The target was peptidyl-prolyl cis-trans isomerase C.

Target sequence: MARATARHILVSTEAKCNELKAAIEGGADFAEVAKENSSCPSSRQGGDLGSFGPGQMVKEFDTVVFSAPINVVQGPVKTQFGYHLLEVTSRQD

Starting minibinder sequence: GDEDFDFLVEAAKRLPIREVLEIIAEAVEEEGGEVSGEAQLLAMELAFIGTPEEEAILRRLYRRLKERERRFFRALRRLLRRRLAR

The predicted pose of the binder on its target:
């Protein structure tokens, strides 16, 4: 059964989300960016969401989590919460 | 009111994160997978609350979701209560 681990960052605007994405692509550490910028409680754990299977996470994340390259930041992904950056940290097919 | 949310916050603080995530998955399965991703993310974030401000943010999101996702939150509350009674 497929499982993945991932981490995310939530911010309120697309502009801020794009700014943080560029910083991470430029070498900033995802976990530190999450701690400094994400409005979710998981920010204190670097945005870590733990382990989950298909359909066990935000629907908007599913395609990204189970198809994107591991350790490559993805986004912006829009939800009712705002704008997310997402990074798959492991995947077991 | 917010009685279910208050319980969910307290329960999530008293259990290891791994157990909270297992219980969330169980609640989703009970609802046949008919739970929005926003409700699932909200539930997962409860395990990480460390400040009143964070709790307030999640409470506002819960209020927007609770009517649509009533069955999920009731199942989650029931399952968490059962785990805590052990």
């Amino acid at each position: 059964m497929a499982r993945a681990t991932a981490r995310h960052i939530l911010v309120s605007t697309e502009a801020k989300c794009n700014e943080l994405k560029a910083a991470i692509e430029g070498g900033a550490d995802f976990a530190e960016v999450a701690k400094e910028n994400s409005s979710c409680p998981s920010s204190r754990q670097g945005g870590d969401l733990g382990s989950f299977g298909p359909g066990q996470m935000v629907k908007e994340f599913d395609t990204v989590v189970f198809s994107a390259p591991i350790n490559v930041v993805q986004g912006p992904v829009k939800t009712q919460f705002g704008y997310h950056l997402l990074e798959v940290t492991s995947r077991q097919d | 009111g917010d009685e279910d949310f208050d319980f969910l916050v307290e329960a999530a603080k008293r259990l290891p994160i791994r157990e909270v995530l297992e219980i969330i998955a169980e609640a989703v399965e009970e609802e046949g997978g008919e739970v929005s991703g926003e409700a699932q993310l909200l539930a997962m974030e409860l395990a990480f609350i460390g400040t009143p401000e964070e709790e307030a943010i999640l409470r506002r999101l819960y209020r927007r979701l609770k009517e649509r996702e009533r069955r999920f939150f009731r199942a989650l509350r029931r399952l968490l209560r059962r785990r805590l009674a052990r």

All structures here were computed, and every outcome came from comparing predicted interfaces rather than from measurement.

## Mutant 1: Leu42→Tyr

Leu42→Tyr placed a larger, aromatic side chain in the binder's third helix. The starting design, which served as the first baseline, had no reliable placement on the target, so the partners of Leu42 were unknown. The predicted interaction between the target and this variant suffered. The mutant could not be placed either, leaving no contacts to explain the loss.

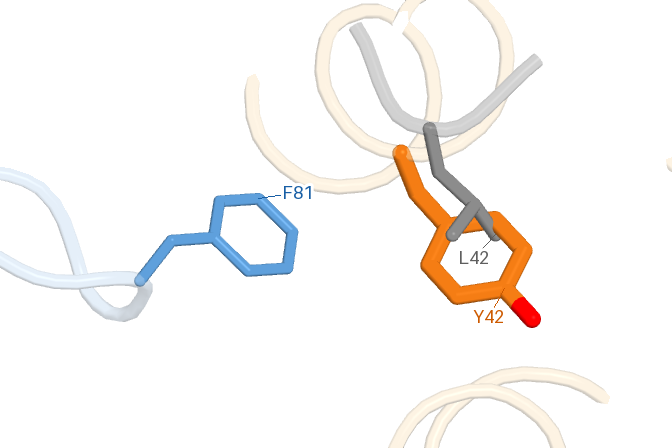
Leu42→Tyr near target Phe81, with the old side chain in gray, the new one in orange and target residues in blue. In every panel, a dashed line is a polar contact in that particular model; the text goes by what most predictions agree on, which may be fewer bonds.

## Mutant 2: Glu38→Gln and Leu65→Glu

Glu38→Gln removed a negative charge from helix 3, and Leu65→Glu added one in a loop. Neither original residue had assignable contacts. The effect of the pair on modelled binding was negative. The binder's position remained uncertain, and the two mutations could not be judged separately.

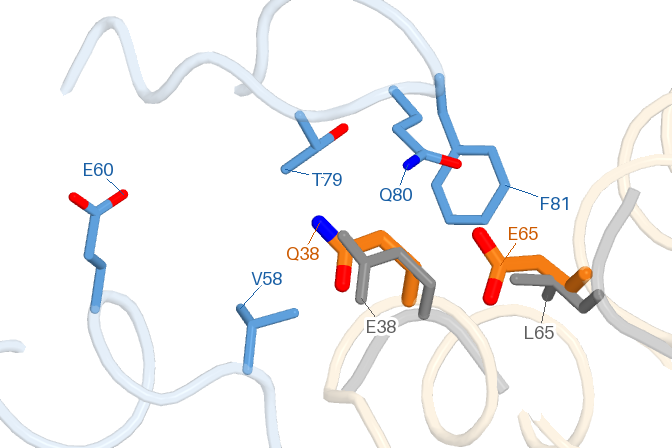
Glu38→Gln and Leu65→Glu, with target Val58, Glu60, Thr79, Gln80 and Phe81.

## Mutant 3: Ala25→Leu

Ala25→Leu enlarged a small helix 2 residue whose neighbours on the target were likewise unknown. The mutation rendered the binder less potent at binding the target in the prediction. No dependable complex emerged to show why, and the starting design remained the baseline.

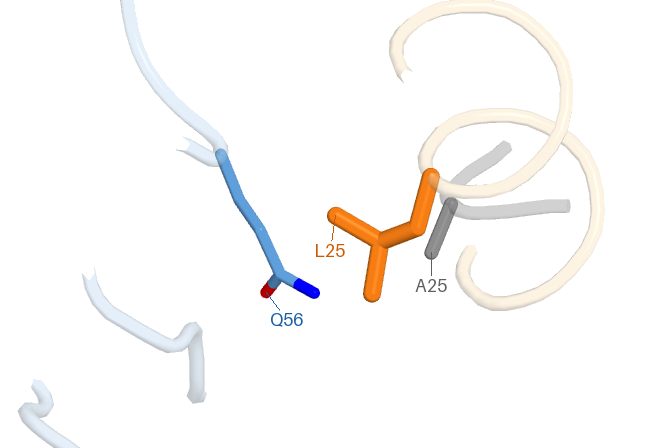
Ala25→Leu beside target Gln56.

## Mutant 4: Phe48→Leu and Gly50→Ala

Phe48→Leu removed an aromatic ring from helix 3, while Gly50→Ala added a methyl group in the following loop. What the old residues touched could not be established. When both were put into the binder, expected affinity for the target fell. This mutant also lacked a settled position, so the cause stayed open.

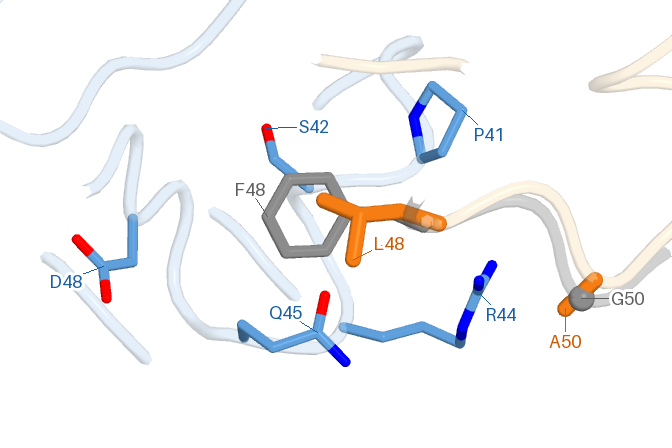
Phe48→Leu and Gly50→Ala, with target Pro41, Ser42, Arg44, Gln45 and Asp48.

## Mutant 5: Phe48→Tyr and Glu54→Asp

Phe48→Tyr added a hydroxyl to the ring, and Glu54→Asp shortened an acidic side chain in helix 4. Neither old residue had known partners. The predicted interaction between the target and this variant benefited, and it became the baseline.

The binder now took up a defined position. Its Tyr48 lay against target Pro41, Ser42 and Gln45, hydrogen-bonded to the backbone of target Asp48, and used its own backbone to bond with target Arg44. Binder Asp54 touched Pro41 and formed a salt bridge with Arg44. These directional polar contacts plausibly fixed the orientation, although the share of each mutation was not isolated.

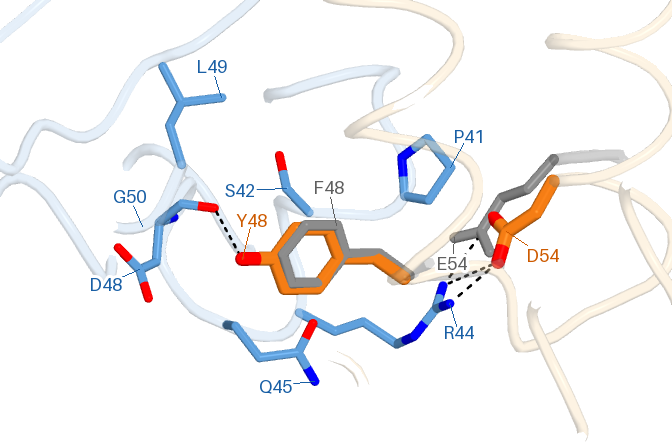
Phe48→Tyr and Glu54→Asp, with target residues including Pro41, Ser42, Arg44, Gln45 and Asp48.

## Mutant 6: Tyr48→Glu and Asp54→Glu

Tyr48→Glu replaced the ring resting on target Pro41, Ser42 and Gln45, and Asp54→Glu lengthened the acid paired with target Arg44. The effect on computed binding was strongly negative. The binder no longer had a reliable placement. A glutamate at 48 probably lacked the ring's packing surface and may have been repelled by target Asp48, but the reversion at 54 could also have contributed.

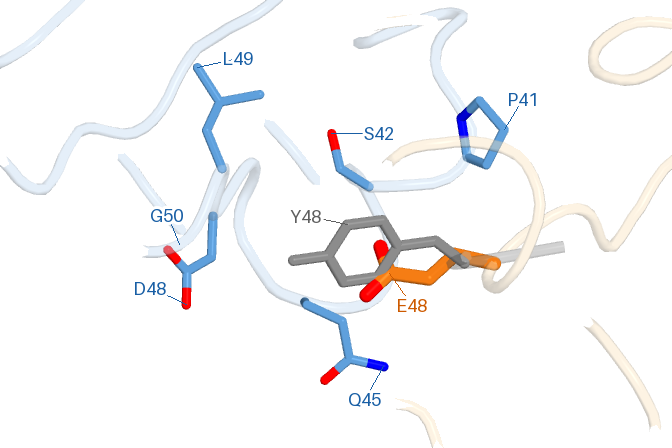
Tyr48→Glu, with target Pro41, Ser42, Gln45, Asp48, Leu49 and Gly50.

## Mutant 7: Leu41→Phe and Glu45→His

Leu41→Phe and Glu45→His altered successive turns of helix 3. Leu41 had touched target His8 and Phe81, while Glu45 had hydrogen-bonded to target His8 and Ser42 and rested against Cys40 and Pro41. The pair rendered the binder far less potent at binding the target, as modelled. No trustworthy complex remained. Crowding by the phenyl ring and loss of the carboxylate's hydrogen bonds were both reasonable explanations.

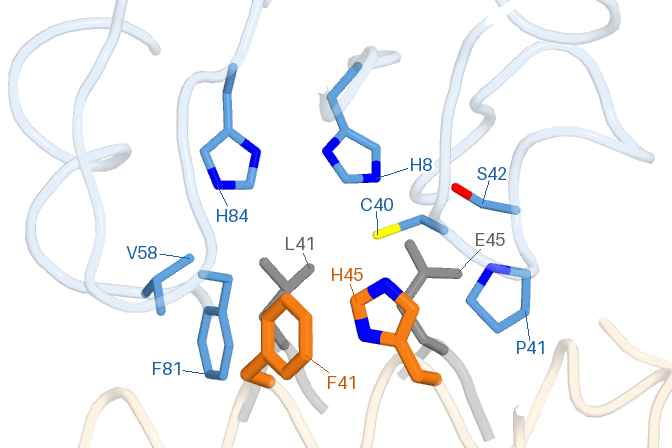
Leu41→Phe and Glu45→His, with target residues including His8, Cys40, Ser42 and Phe81.

## Mutant 8: Leu41→Phe, Tyr48→Ser and Asp54→His

Leu41→Phe enlarged the residue touching target His8 and Phe81, Tyr48→Ser removed the ring lying on target Pro41, Ser42 and Gln45, and Asp54→His replaced the partner of target Arg44. When all three went into the binder, predicted affinity fell steeply. The new side chains could not be located on the target with confidence. Serine was presumably too short to put its hydroxyl where tyrosine's had been, but any of the mutations could have done damage.

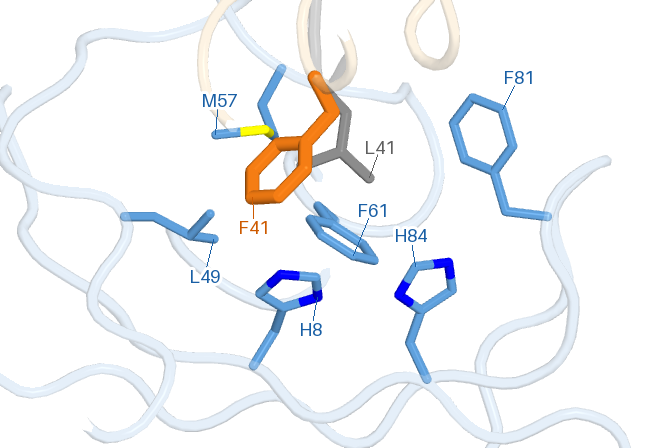
Leu41→Phe, with the variant laid onto the baseline's pose, among target His8, Leu49, Met57, Phe61, Phe81 and His84.

## Mutant 9: Gln40→Trp

Gln40→Trp replaced a helix 3 residue that had touched target Gln56 and hydrogen-bonded to the backbone of target Met57. The modelled interaction between the target and the Gln40→Trp variant benefited, and the mutation was carried forward. The indole lay against target Phe52, Gln56 and Met57. Covering these largely hydrophobic neighbours with a broad ring apparently outweighed the lost hydrogen bond.

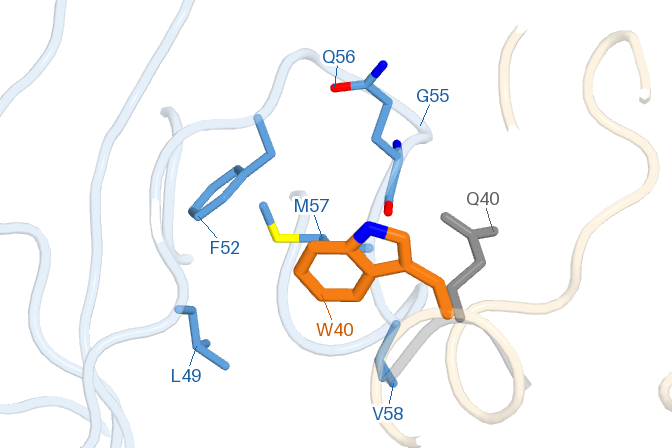
Gln40→Trp, with target Leu49, Phe52, Gly55, Gln56, Met57 and Val58.

## Mutant 10: Ile57→Phe

Ile57→Phe enlarged a helix 4 residue that had only grazed target Ser39. The effect on predicted binding was positive, and this mutant became the baseline. Phe57 reached target Leu10, Ser39 and Cys40, although binder Trp40 lost its contact with target Met57. The longer aromatic side chain probably filled space that isoleucine had left empty.

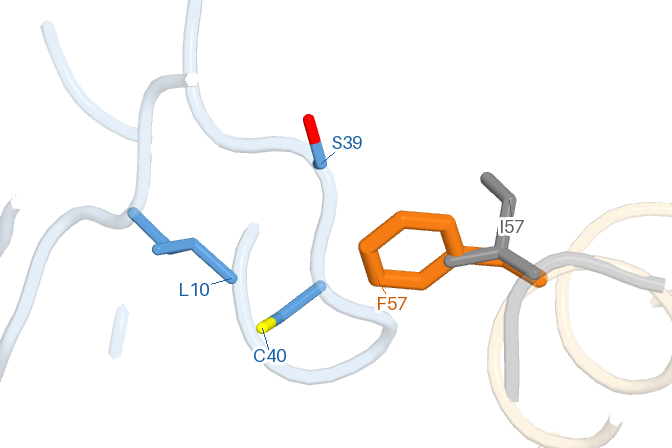
Ile57→Phe, with target Leu10, Ser39 and Cys40.

## Mutant 11: Gly50→Lys

Gly50→Lys added a long, positive side chain at a loop position that had made only glancing contact with target Arg44. In the prediction, it rendered the binder neither appreciably more nor less potent, and the baseline was unchanged. Lys50 rested against Arg44 and binder Leu41 gained target Leu49, but binder Tyr48 stopped packing against target Asp48. The gains and the loss may have roughly cancelled.

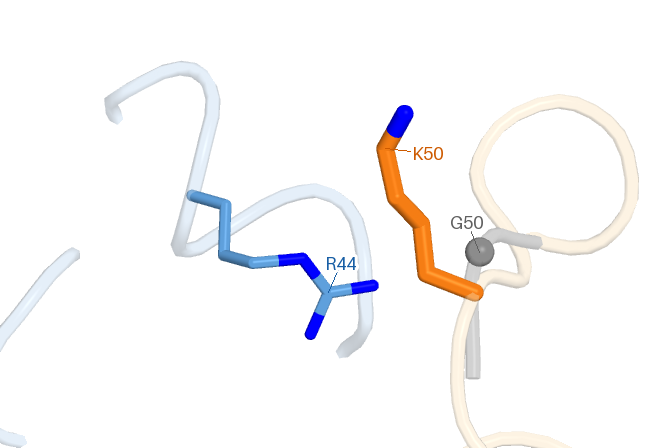
Gly50→Lys beside target Arg44.

## Mutant 12: Tyr48→Ile and Leu61→Ala

Tyr48→Ile replaced a ring that, in this baseline, touched target Pro41, Ser42, Gln45 and Asp48 and hydrogen-bonded to the Asp48 backbone. Leu61→Ala trimmed a helix 4 residue lying against target Phe81. When these were put into the binder, computed affinity fell sharply. The complex became ill defined, perhaps because two separate patches lost their packing at once.

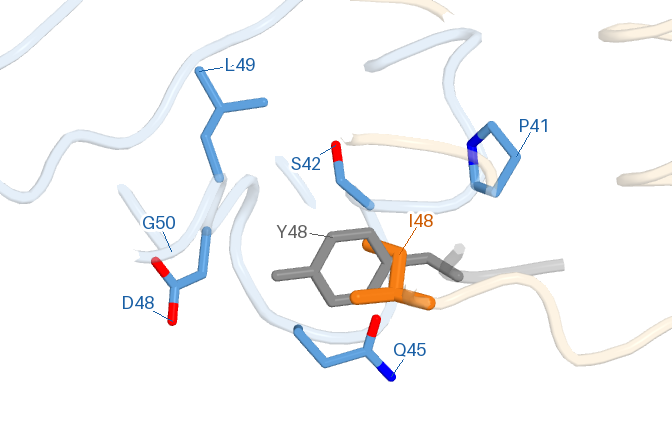
Tyr48→Ile, with target Pro41, Ser42, Gln45, Asp48, Leu49 and Gly50.

## Mutant 13: Tyr48→Leu

Tyr48→Leu changed only the tyrosine that contacted target Pro41, Ser42, Gln45 and Asp48. The predicted interaction between the target and this variant suffered badly. The binder lost its defined position, which showed that the modelled complex depended on this residue in its own right. Hydrophobicity alone seemed insufficient, since leucine offered neither a flat ring nor a hydroxyl to reach the target backbone.

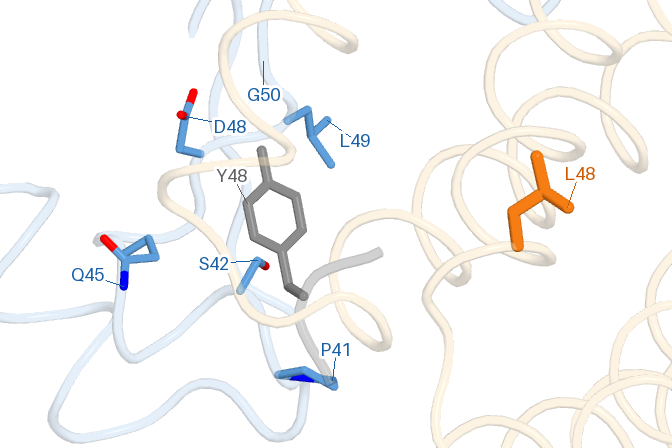
Tyr48→Leu, with the variant laid onto the baseline's pose, near target Pro41, Ser42, Gln45 and Asp48.

## Mutant 14: Asp54→Trp

Asp54→Trp put a bulky ring in place of the acid that touched target Pro41 and paired with target Arg44. The effect on modelled binding was negative.

Trp54 lay against target Ser39, Cys40 and Pro41, and the salt bridge was gone. Binder Trp40 gained target Leu49 and Met57, and the backbone of binder Ile49 bonded to Arg44. However, binder Leu41, Tyr48 and Phe57 lost their packing against target His8, Asp48 and Leu10, respectively. The added contacts apparently did not repay the lost charge pair and the disturbed neighbours.

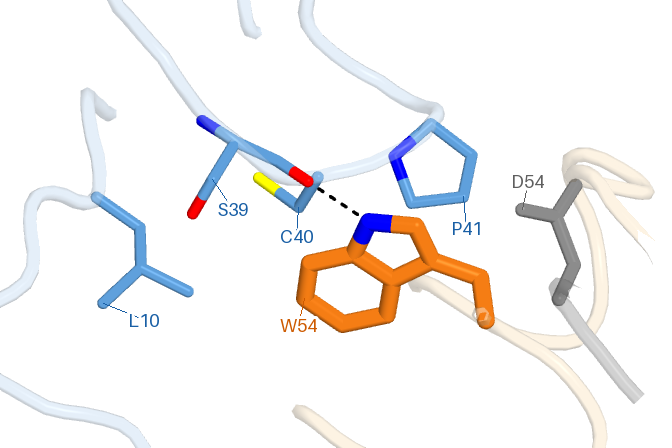
Asp54→Trp, with the old binder laid onto the new pose, near target Leu10, Ser39, Cys40 and Pro41.

## Mutant 15: Leu42→Phe

Leu42→Phe made an aromatic residue of a helix 3 leucine that rested on target Phe81. The mutation was predicted to render the binder much less potent at binding the target. No reliable arrangement of the two proteins survived. Tyrosine had also fared worse here in the starting design, which suggested that a rigid ring fitted this space less well than leucine.

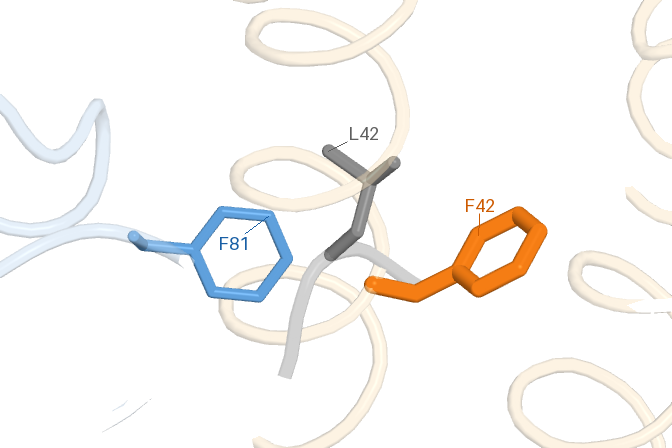
Leu42→Phe beside target Phe81.

## Mutant 16: Leu58→Lys

Leu58→Lys introduced a charge into helix 4, where leucine had touched target Pro41. When it was put into the binder, expected affinity for the target fell a long way. The mutant could not be placed with confidence. Lysine was probably a poor partner for the nonpolar proline ring, and it may also have unsettled the packing between the binder's own helices.

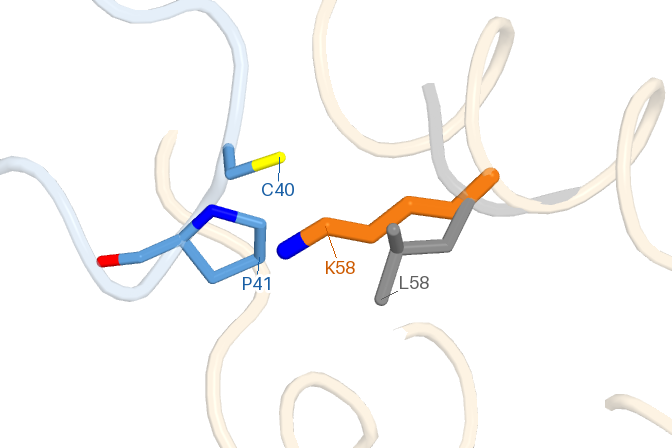
Leu58→Lys, with the variant laid onto the baseline's pose, near target Cys40 and Pro41.

## Mutant 17: Trp40→Arg

Trp40→Arg exchanged the indole, which in this baseline lay against target Val58 and Phe61, for a flexible, charged side chain. The computed interaction between the target and this variant suffered. Arg40 merely brushed target Gly55 and Met57. Binder Leu41 gained target Val58, but binder Gly37 lost its backbone hydrogen bond to target Glu60, and Tyr48 its packing against target Asp48. Arginine seemed unable to cover the hydrophobic patch as tryptophan had.

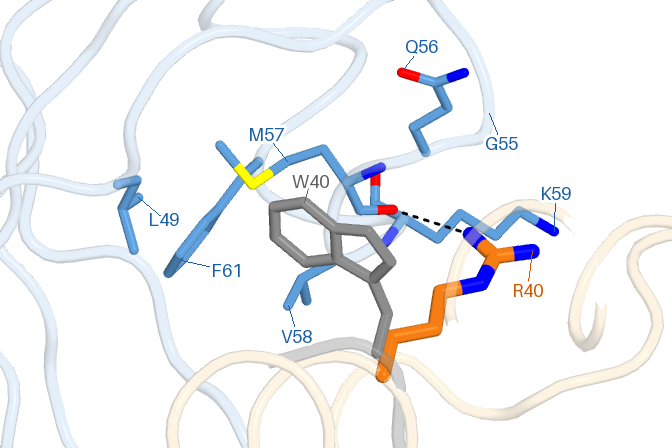
Trp40→Arg, with target residues including Gly55, Met57, Val58 and Phe61.

## Mutant 18: Trp40→His

Trp40→His put a smaller, more polar ring at the position touching target Val58 and Phe61. The effect on predicted binding was strongly negative.

His40 touched target Gln56 and hydrogen-bonded to its backbone, and the binder shifted. Binder Gly37 lost its bond to target Glu60, while binder Glu38 moved away from both target Thr79 and the like-charged Glu60. Histidine resembled the original glutamine in making a backbone hydrogen bond, so the missing hydrophobic bulk was the likelier problem.

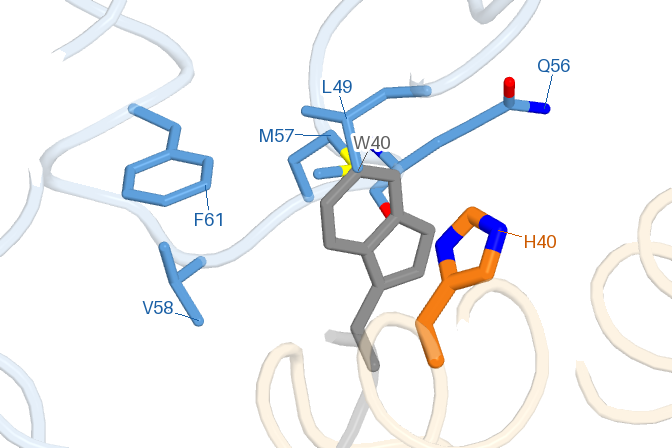
Trp40→His, with target Leu49, Gln56, Met57, Val58 and Phe61.

## Mutant 19: Leu8→Ala, Leu21→Arg and Gly50→Lys

Leu8→Ala in helix 1 and Leu21→Arg in helix 2 replaced leucines with no consistent target contact, and Gly50→Lys again changed the glycine that grazed target Arg44. Together they rendered the binder more potent at binding the target in the prediction, and all three were kept.

Arg21 formed a salt bridge with target Asp48, Lys50 rested on Arg44, and Ala8 made no lasting contact. Binder Trp40 regained target Met57 and Leu41 gained target Leu49, while Glu45 lost target Pro41. Because Gly50→Lys alone had been about neutral, the new salt bridge was a plausible source of the gain, but Leu21→Arg was never tested by itself.

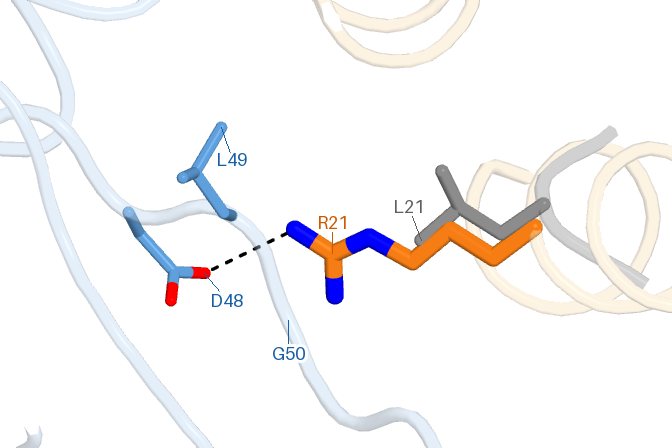
Leu21→Arg, with target Asp48, Leu49 and Gly50.

## The final design

Mutant 19 was the best design overall, with predicted binding far better than that of the start. It carried Leu8→Ala, Leu21→Arg, Gln40→Trp, Phe48→Tyr, Gly50→Lys, Glu54→Asp and Ile57→Phe, and its interface was modelled with confidence.

Final sequence: GDEDFDFAVEAAKRLPIREVREIIAEAVEEEGGEVSGEAWLLAMELAYIKTPEDEAFLRRLYRRLKERERRFFRALRRLLRRRLAR

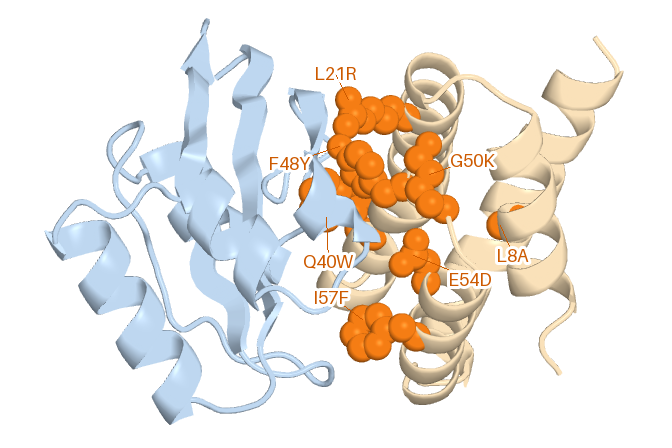
The whole final complex, with the target in pale blue, the binder in pale orange and the side chains that differ from the start as orange spheres.

## What the target wanted from a binder

The predictions favored an interface carried by helix 3 and supported by helix 4. At binder position 48 they preferred tyrosine, with its ring against target Pro41, Ser42 and Gln45 and its hydroxyl reaching target Asp48. At position 40 they preferred tryptophan, which in the final design spanned target Leu49, Phe52, Met57, Val58 and Phe61. Phenylalanine did better than isoleucine at 57, beside target Leu10. Leucine was favored at 42, against target Phe81, and at 58, against target Pro41.

Around this packing, the favored design matched the target's polar groups: binder Asp54 with target Arg44, binder Arg21 with target Asp48, and binder Glu45 with target His8 and Ser42. The support for Arg21 and Glu45, like that for keeping binder Leu41 and Leu61, came only from combined mutations and was less certain.

The predictions argued against an aliphatic or small side chain at 48, a smaller polar or a charged one at 40, an aromatic ring at 42, lysine at 58, and trading the acid at 54 for tryptophan. Added aromatic bulk appeared to help where it reached uncovered hydrophobic surface, and to hurt where it displaced a well-fitted leucine or a salt bridge.